The binding site on this antirestriction protein from Burkholderiaceae poses a problem of mixed chemistry. Its largely helical surface sets aliphatic and aromatic side chains among acids and other polar groups, so a binder must cover nonpolar patches while replacing the hydrogen bonds of any water it displaces. The binder here is a 126-residue nanobody. Every structure and outcome below comes from computational prediction, and none from measurement.

Target sequence: MQGESFLYDWASRLSPEYTRGYWHFFNLSNGGFYAAPEMKGPVEVVYPLNYYDGKMGVEAFGIVVTLYALCHMAEIYGDDRYIARYHALRAFALQHPEQAEIFRAID

Starting nanobody: QVQLVESGGGLVQAGGSLRLSCAVSGYTSVIDNVGWFRQAPGKEREFVATIDWSEGSTLYADSVKGRFTISRDTAKNMVFLQMNSLKIEDTALYYCAVKLLLFGRLLYRPEVYRYWGQGTQVTVSS

The two are predicted to dock like this:
């Protein structure tokens, strides 16, 4: 499963607390999806290119990881399905209770 | 994959103008911004201007505001830098660069740009 390795790699890049484990996948009514790892929150997230260093819940962390993974897969494979999924998840993230933290990490 | 090719550099007298072009090819659906950077000998790469690929909003370095204009033509996959009132200090190798969706939002930082052209030389003489 190629998409899962992108999730694991991005989770490792974004959080020093992430370790291997199970991931849960969630389909969205707008055609998007995200995955979230089975772990305890809050999760420390660090992304120097956005000068981000903060904490968020596990669901928000999963959304951030999935957004980065989708963009990276779109770049590598040149496949519009990954970009369509990215935009759908980003739209969902705007309504998320932790949207401020999510967008600080990806923006 | 995205590829970038700059053109339009050359020798110009101070006070003159040049127009740089950047041809963008490959998978353009992942592009967030296209920017221009420059590097003079012995100096670090410096931000010049960037344009949002889809919306067209722009950001300029203070040193070029009012003199340089960035624009794009998404139908032709082109980005342009119109450089007016050129100064000797504008002499540099000029690069275009692509920032992808995500992967950093500090648009003036070269580190957030994933793909780079090889550059086109601009030399401003007295």
């Amino acid at each position: 499963m190629q998409g899962e390795s992108f999730l694991y790699d991005w989770a490792s890049r974004l959080s020093p607390e992430y370790t291997r484990g199970y991931w849960h996948f969630f389909n969205l009514s707008n055609g998007g999806f995200y995955a979230a790892p089975e772990m305890k929150g809050p999760v420390e997230v660090v992304y120097p290119l956005n000068y981000y260093d903060g904490k968020m819940g596990v669901e928000a962390f999963g959304i951030v990881v999935t957004l980065y993974a989708l963009c990276h897969m779109a770049e590598i494979y040149g496949d519009d399905r990954y970009i369509a999924r990215y935009h759908a998840l980003r739209a969902f993230a705007l309504q998320h209770p932790e949207q401020a933290e999510i967008f600080r990490a990806i923006d | 994959q995205v590829q970038l090719v700059e053109s339009g550099g050359g020798l110009v007298q101070a006070g003159g103008s040049l127009r740089l072009s950047c041809a963008v090819s490959g998978y353009t659906s992942v592009i967030d911004n296209v920017g221009w950077f420059r590097q003079a000998p012995g100096k670090e790469r410096e931000f010049v201007a960037t344009i949002d690929w889809s919306e067209g909003s722009t950001l300029y370095a203070d040193s070029v505001k009012g003199r340089f204009t960035i624009s794009r033509d998404t139908a032709k996959n082109m980005v342009f830098l119109q450089m007016n009132s050129l100064k000797i200090e504008d002499t540099a190798l000029y690069y275009c660069a692509v920032k992808l969706l995500l992967f950093g939002r500090l648009l003036y930082r070269p580190e957030v740009y994933r793909y780079w052209g090889q550059g086109t030389q601009v030399t401003v003489s007295s």

Residues are numbered sequentially along each chain, not by an antibody scheme. At the start, the nanobody's CDR1 loop places Y27 and V30 near target A74, while CDR3 runs from target E75, across C71 and Y86, to Y51. All substitutions are in the nanobody. Each variant is built on the running best and compared with it, and because substitutions come in threes, an outcome belongs to the whole set.

## Variant 1

S29A/F103N/E111V, binder against the target: a predicted improvement on the starting design.

Binder F103 lay against target W10, Y68, C71 and H72. N103 gives up that aromatic packing for hydrogen bonds to target N50 and Y68 and a backbone pairing with target I106. An amide both donates and accepts hydrogen bonds, which plausibly suits these polar neighbors. V111 rests on target L49, which the glutamate only grazed, while A29 remains as peripheral as the serine was. All three are carried forward in the new running best.

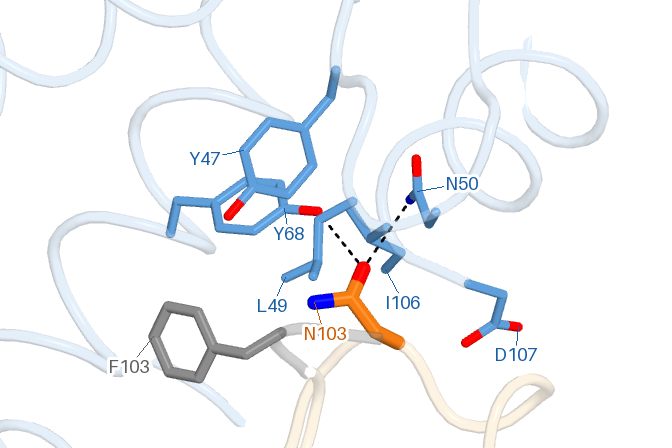
F103N near target N50, Y68 and I106, with the old binder overlaid on the new pose, the old side chain gray, the new one orange and target residues blue. Here and below, any dashes link polar atoms that lie close in one sampled model; only those that persist from model to model count as bonds in the text.

## Variant 2

With V30L/N103F/L106V, binding to the target drops sharply, per model.

Restoring phenylalanine at 103 trades the asparagine's hydrogen bonds for contact with target W10. The shorter V106 keeps target Y51 but loses N50. L30 extends to target C71 and E75, yet binder Y27 loses its packing against target D80 and I83, suggesting that added bulk unsettles a neighbor.

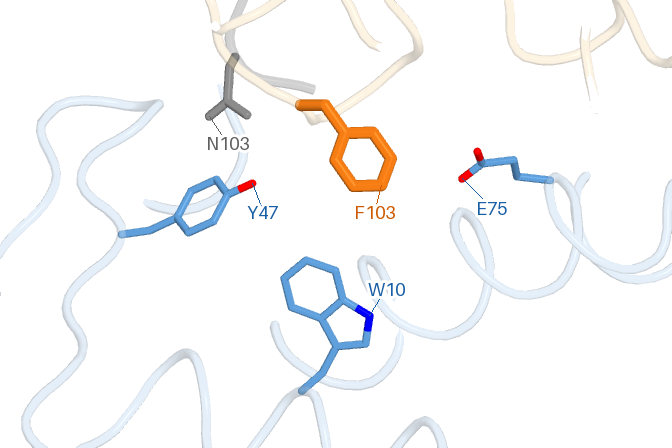
N103F with target W10, Y47 and E75, the old binder overlaid on the new pose.

## Variant 3

The prediction is that N103L/V111I/Y115R greatly weakens binding.

Leucine is about the size of asparagine but has no polar side-chain atoms, and L103 merely brushes target Y47 and L49. I111 keeps the contact with target L49, and R115 replaces tyrosine's packing and hydrogen bond at target E75 with a salt bridge. The lost bonds at 103 are a likely cost, though CDR1 also loosens from target D79 and I83.

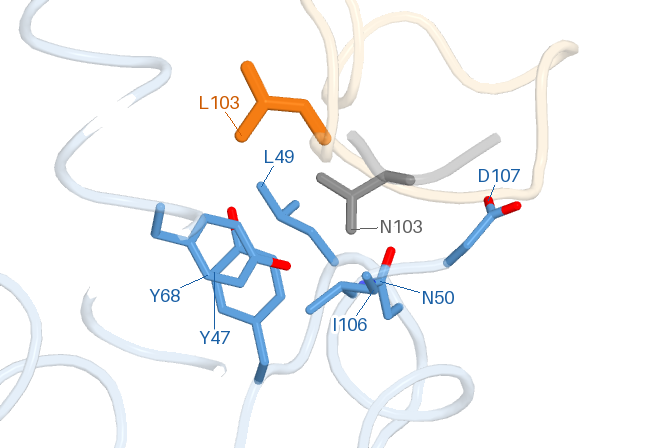
N103L among target Y47, L49, N50, Y68 and I106.

## Variant 4

The L101I/L102I/R114V variant, set against the running best, is predicted to be a much weaker binder.

Both isoleucines keep the leucines' partners, including target C71 and Y86, and even add contacts. V114, however, cannot form arginine's salt bridge to target E75, and binder N103 loses its hydrogen bond to target N50. Preserved nonpolar packing apparently does not offset the polar losses.

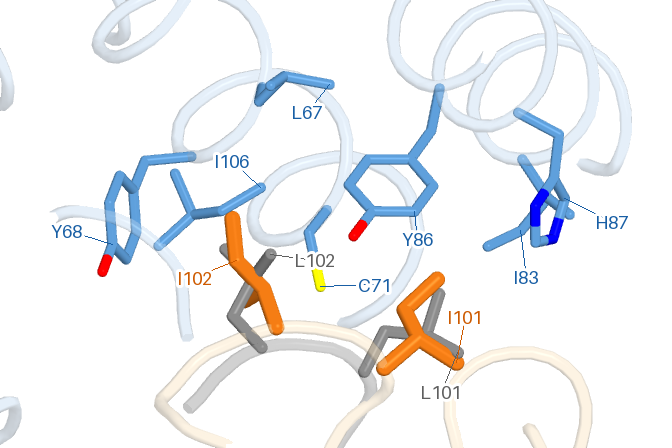
L101I and L102I beside target L67, Y68, C71, Y86 and I106.

## Variant 5

After L101Y/R109W/R114G, the binder is expected to bind far more loosely.

No reliable complex emerges, so only the old contacts can guide us. Binder R109 hydrogen-bonded to target Y51, R114 paired with target E75, and L101 lay against target C71 and Y86. Removing two positive charges while enlarging that leucine could disturb CDR3 at several points.

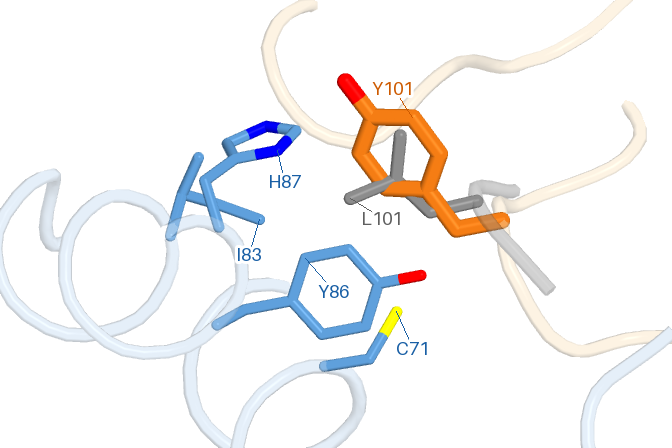
L101Y near target C71, I83, Y86 and H87.

## Variant 6

What V30M/I31L/L100Y does to predicted binding is weaken it severely.

Position 31 makes no lasting contact in either form, and Y100 meets target E75 as the leucine did. M30 adds target C71 and E75, but binder Y27 again loses packing against target D80 and I83, and N103 loses its bond to target N50. The resemblance to V30L hints at limited room around position 30.

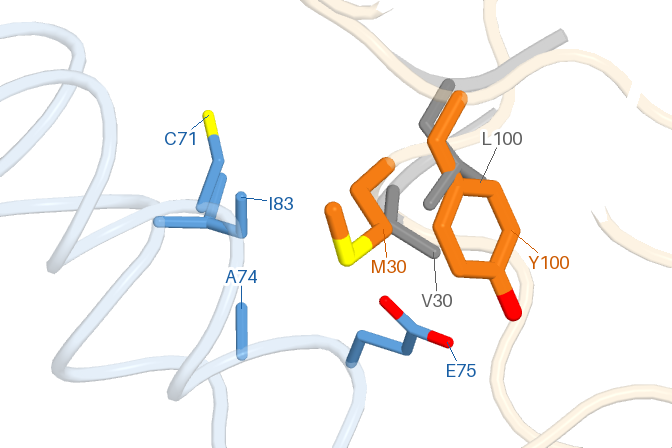
V30M and L100Y with target C71, A74, E75 and I83.

## Variant 7

L101V/N103L/V111Y, binder against the target: a large predicted regression from the running best.

The binder's placement becomes uncertain. Valine shortens the side chain that reached target C71 and Y86, leucine cannot reproduce the asparagine's bonds to target N50 and Y68, and tyrosine adds bulk beside target L49. Any of these could contribute.

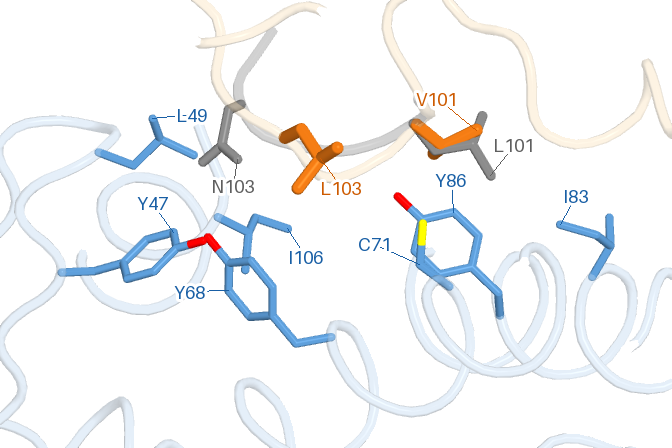
N103L and L101V near target Y68, C71, Y86 and I106, with the variant overlaid on the earlier design's pose.

## Variant 8

With Y27L/N103D/R109Y, binding falls steeply, per model.

There is no dependable structure to inspect. Binder Y27 had packed against target A74, G78, D80 and I83 while hydrogen-bonding to D79 and D80, a double role that leucine cannot fill. Aspartate at 103 keeps asparagine's shape but loses its side-chain donor, and together with R109Y makes the loop more negative beside an acid-rich target.

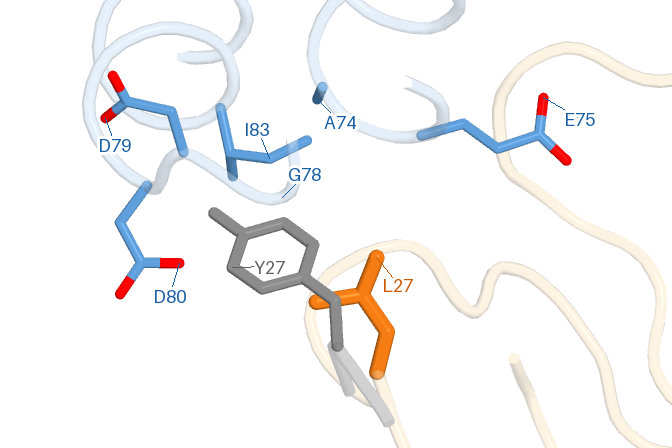
Y27L near target A74, G78, D79, D80 and I83.

## Variant 9

Y27Q/A29I/L101F is expected to weaken binding greatly.

The model cannot settle on a bound arrangement. Glutamine can hydrogen-bond, but lacks the flat ring that binder Y27 laid against the target around G78. Polarity alone may be insufficient there, although the larger residues at 29 and 101 confound the comparison.

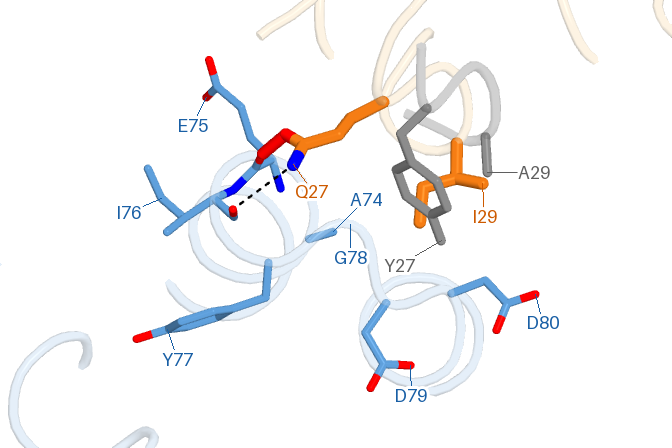
Y27Q and A29I beside the target stretch from A74 to D80.

## Variant 10

The A29L/V112A/Y115R variant, set against the running best, is a far weaker binder in the prediction.

L29 stays at the fringe of the interface, and A112 loses valine's contact with target L49. R115 forms a salt bridge to target E75, but binder R114 loses its own, so the ion pair simply changes hands. As in variant 3, which shares Y115R, binder Y27 loses its bond to the backbone of target D79.

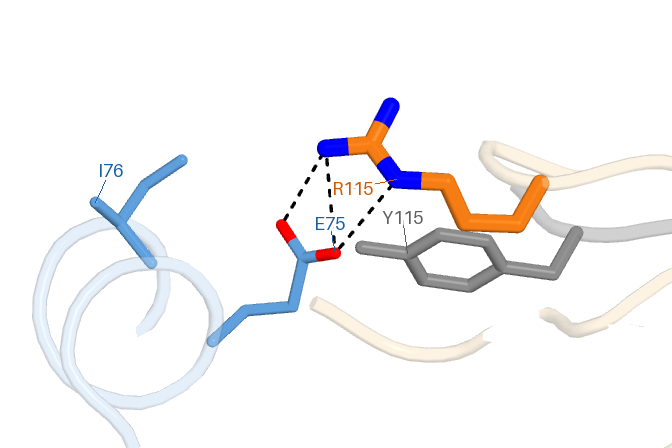
Y115R beside target E75 and I76.

## Variant 11

After Y27H/V30R/L102R, the binder likely binds much more loosely.

No trustworthy complex is predicted. Binder L102 sat among target Y68, C71, Y86 and I106, and V30 against target A74 and I83. Arginine in such largely nonpolar surroundings would probably pay to shed water without finding a countercharge. Histidine also shortens the reach of position 27.

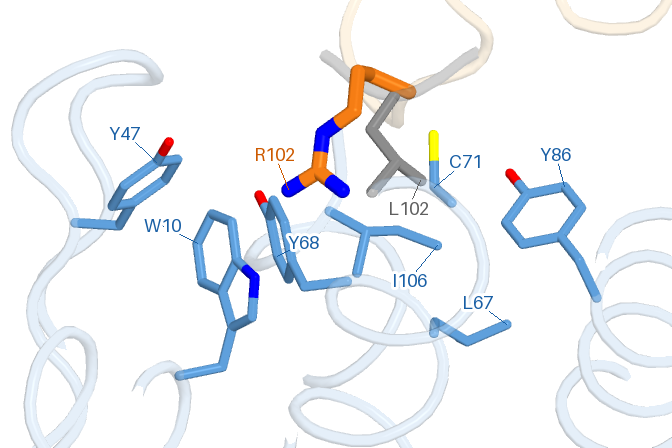
L102R among target L67, Y68, C71, Y86 and I106, with the variant overlaid on the earlier design's pose.

## Variant 12

What A29K/G104R/V111D does to predicted binding is strengthen it.

A29 only skimmed target D80, whereas K29 reaches it and forms a salt bridge. Binder R104 lies against target D107, which glycine scarcely touched, and both it and binder R105 make backbone hydrogen bonds to that residue. D111 retains contact with target L49, so that contact does not require a nonpolar residue. The new interactions at the two target aspartates plausibly outweigh the closeness of binder R104 to the like-charged target R90. All three substitutions join the running best.

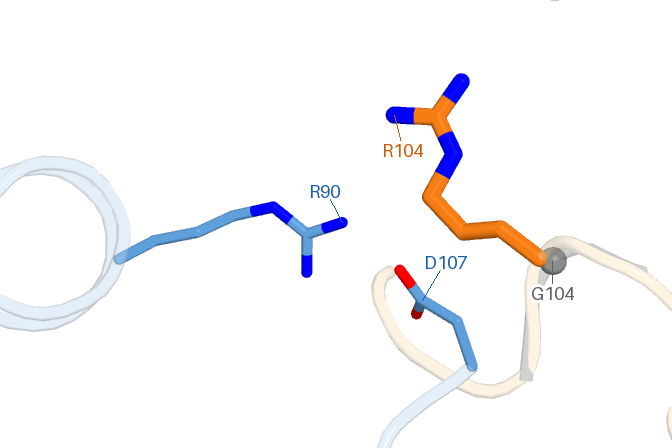
G104R with target R90 and D107.

## Variant 13

Y27T/L101I/N103F, binder against the target: a steep computed regression from the running best.

The binding geometry is left unresolved. Threonine has a hydroxyl but is probably too short to deliver it to target D79 and D80 as tyrosine did, and phenylalanine cannot make the asparagine's bonds to target N50 and Y68. L101I, which kept its contacts in variant 4, seems a less likely cause.

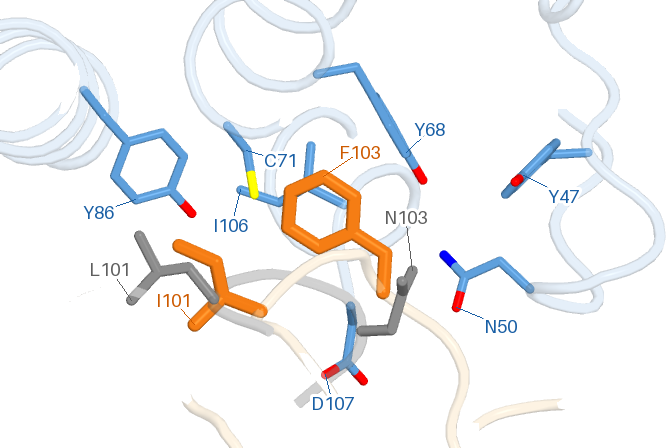
N103F and L101I near target N50, Y68, C71, Y86 and I106.

## Variant 14

With V30I/N103K/L106P, modelled binding drops by a wide margin.

K103 only grazes target N50, and the backbone bond from binder R104 to target D107 disappears. Binder position 106 has no stable contact before or after, but proline may constrain the loop. I30 shifts from target I83 toward E75, and binder Y27 also loses I83.

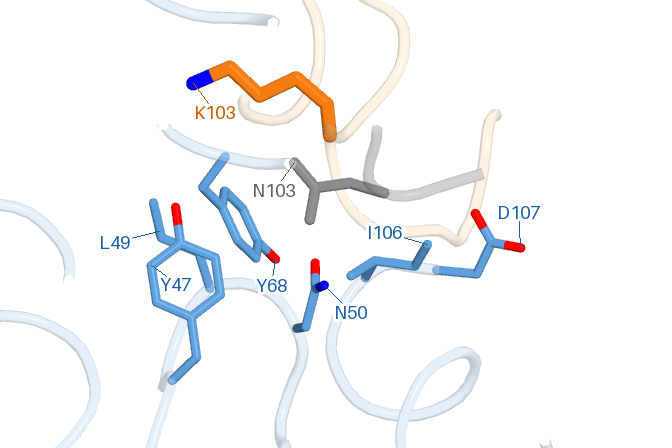
N103K near target N50, Y68, I106 and D107.

## Variant 15

The prediction is that Y27R/L101R/R114K weakens binding considerably.

No credible docking results. Arginine at 27 might seem suited to target D79 and D80, but tyrosine's bonds there were largely to backbone atoms, which demand geometry more than charge. R101 brings a charge to a position that packed against target C71 and Y86, while K114 at least preserves the charge that paired with target E75.

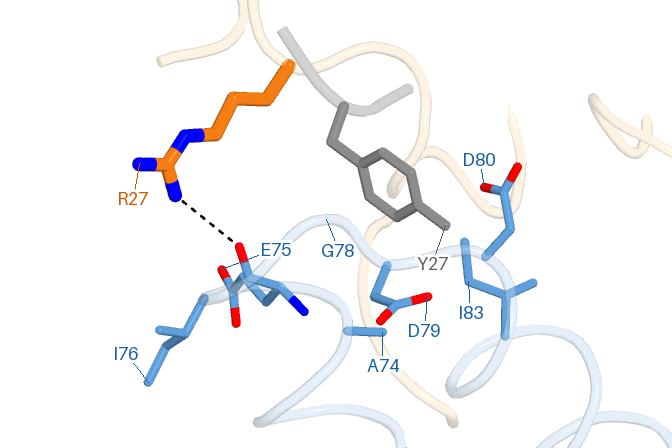
Y27R near target A74, G78, D79, D80 and I83.

## Variant 16

The K29R/V30F/R104G variant, set against the running best, is computed to be a much weaker binder.

R29 keeps the salt bridge to target D80. Returning to glycine at 104 relieves the repulsion with target R90 but forfeits that position's hold on target D107. F30 loses target I83, and binder Y27 loses both A74 and I83, again consistent with crowding in CDR1.

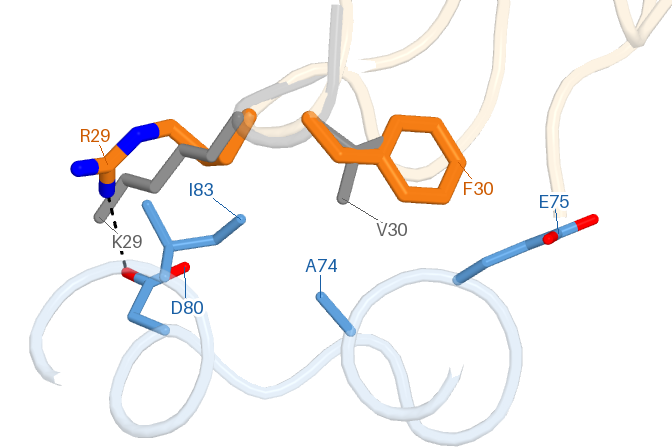
V30F and K29R with target A74, E75, D80 and I83.

## Variant 17

After Y27M/L102V/N103L, the binder likely binds far less tightly.

M27 touches target E75 and G78 but makes none of tyrosine's hydrogen bonds. V102 keeps target Y68 and C71 while falling short of Y86 and I106. L103 retains the backbone pairing with target I106, but lacks the side-chain bonds to N50 and Y68. Each position stays in contact yet does less.

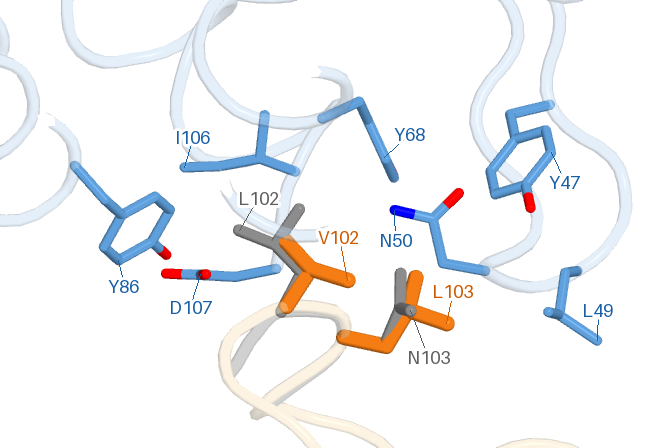
N103L and L102V among target L49, N50, Y68, Y86 and I106.

## Variant 18

What Y27R/L102T/N103R does to binding, in the model, is weaken it drastically.

The predicted complex is too uncertain to interpret. Threonine puts a short polar group where leucine reached target Y86 and I106, and long, charged arginines replace two neutral hydrogen-bonding residues. Extra positive charge does not appear to substitute for fit.

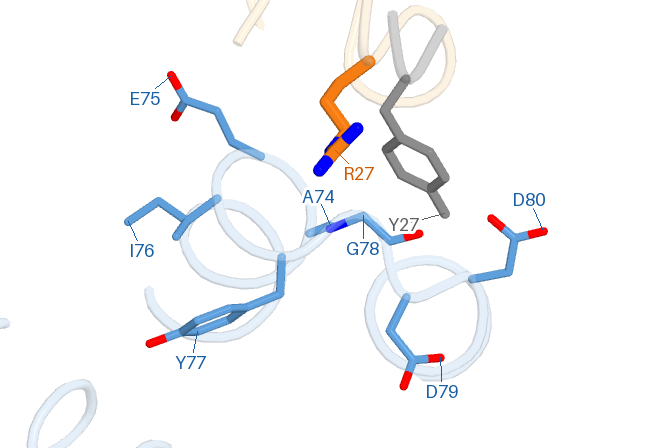
Y27R beside target A74, E75, G78, D79 and D80.

## Variant 19

L101F/R104T/Y115H, binder against the target: a large predicted regression from the running best.

F101 adds contact with target I83, and H115 keeps tyrosine's interactions with target E75. T104 leaves target D107 for L49 and N50, while binder N103 loses its packing against N50 and binder R109 its bond to the backbone of target L49. The loop may have rearranged unfavorably, but the contacts do not fully explain so large a loss.

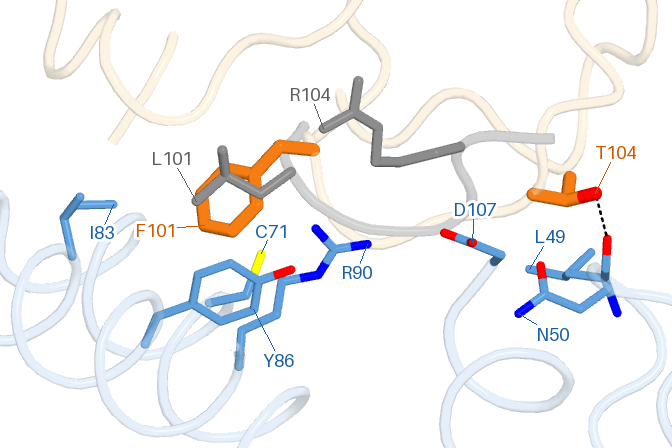
L101F and R104T with target L49, N50, C71, I83, Y86 and D107.

## What the target asks of a binder

The best design overall is variant 12, which differs from the start by S29K/F103N/G104R/E111D. It has a confidently modelled interface and is predicted to bind far better than the starting nanobody.

Final sequence: QVQLVESGGGLVQAGGSLRLSCAVSGYTKVIDNVGWFRQAPGKEREFVATIDWSEGSTLYADSVKGRFTISRDTAKNMVFLQMNSLKIEDTALYYCAVKLLLNRRLLYRPDVYRYWGQGTQVTVSS

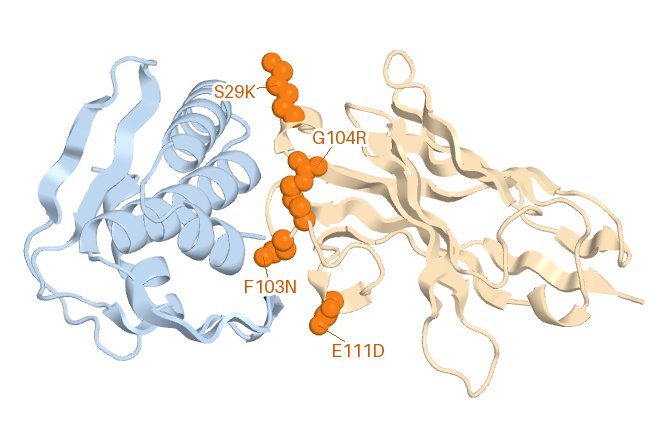
The final complex, with the target pale blue, the binder pale orange and the side chains that differ from the start as orange spheres.

No substitution was tested alone, so the preferences are inferences. The predictions favor a nonpolar center, with binder L101 and L102 against target C71 and Y86, flanked by well-placed polar groups. In CDR1 they favor tyrosine at 27 to combine packing with hydrogen bonds to target D79 and D80, a positive residue at 29 for target D80, and a compact valine at 30. In CDR3 they favor asparagine at 103 for target N50 and Y68, arginines at 104 and 105 along target D107, R109 and V112 near target L49, and R114 with Y115 at target E75.

The predictions argue against enlarging position 30, shortening or charging the central leucines, and replacing Y27 or N103 with residues that supply only bulk or charge. Positive charge appears useful where it meets a particular target acid and leaves the neighboring packing and hydrogen bonds intact.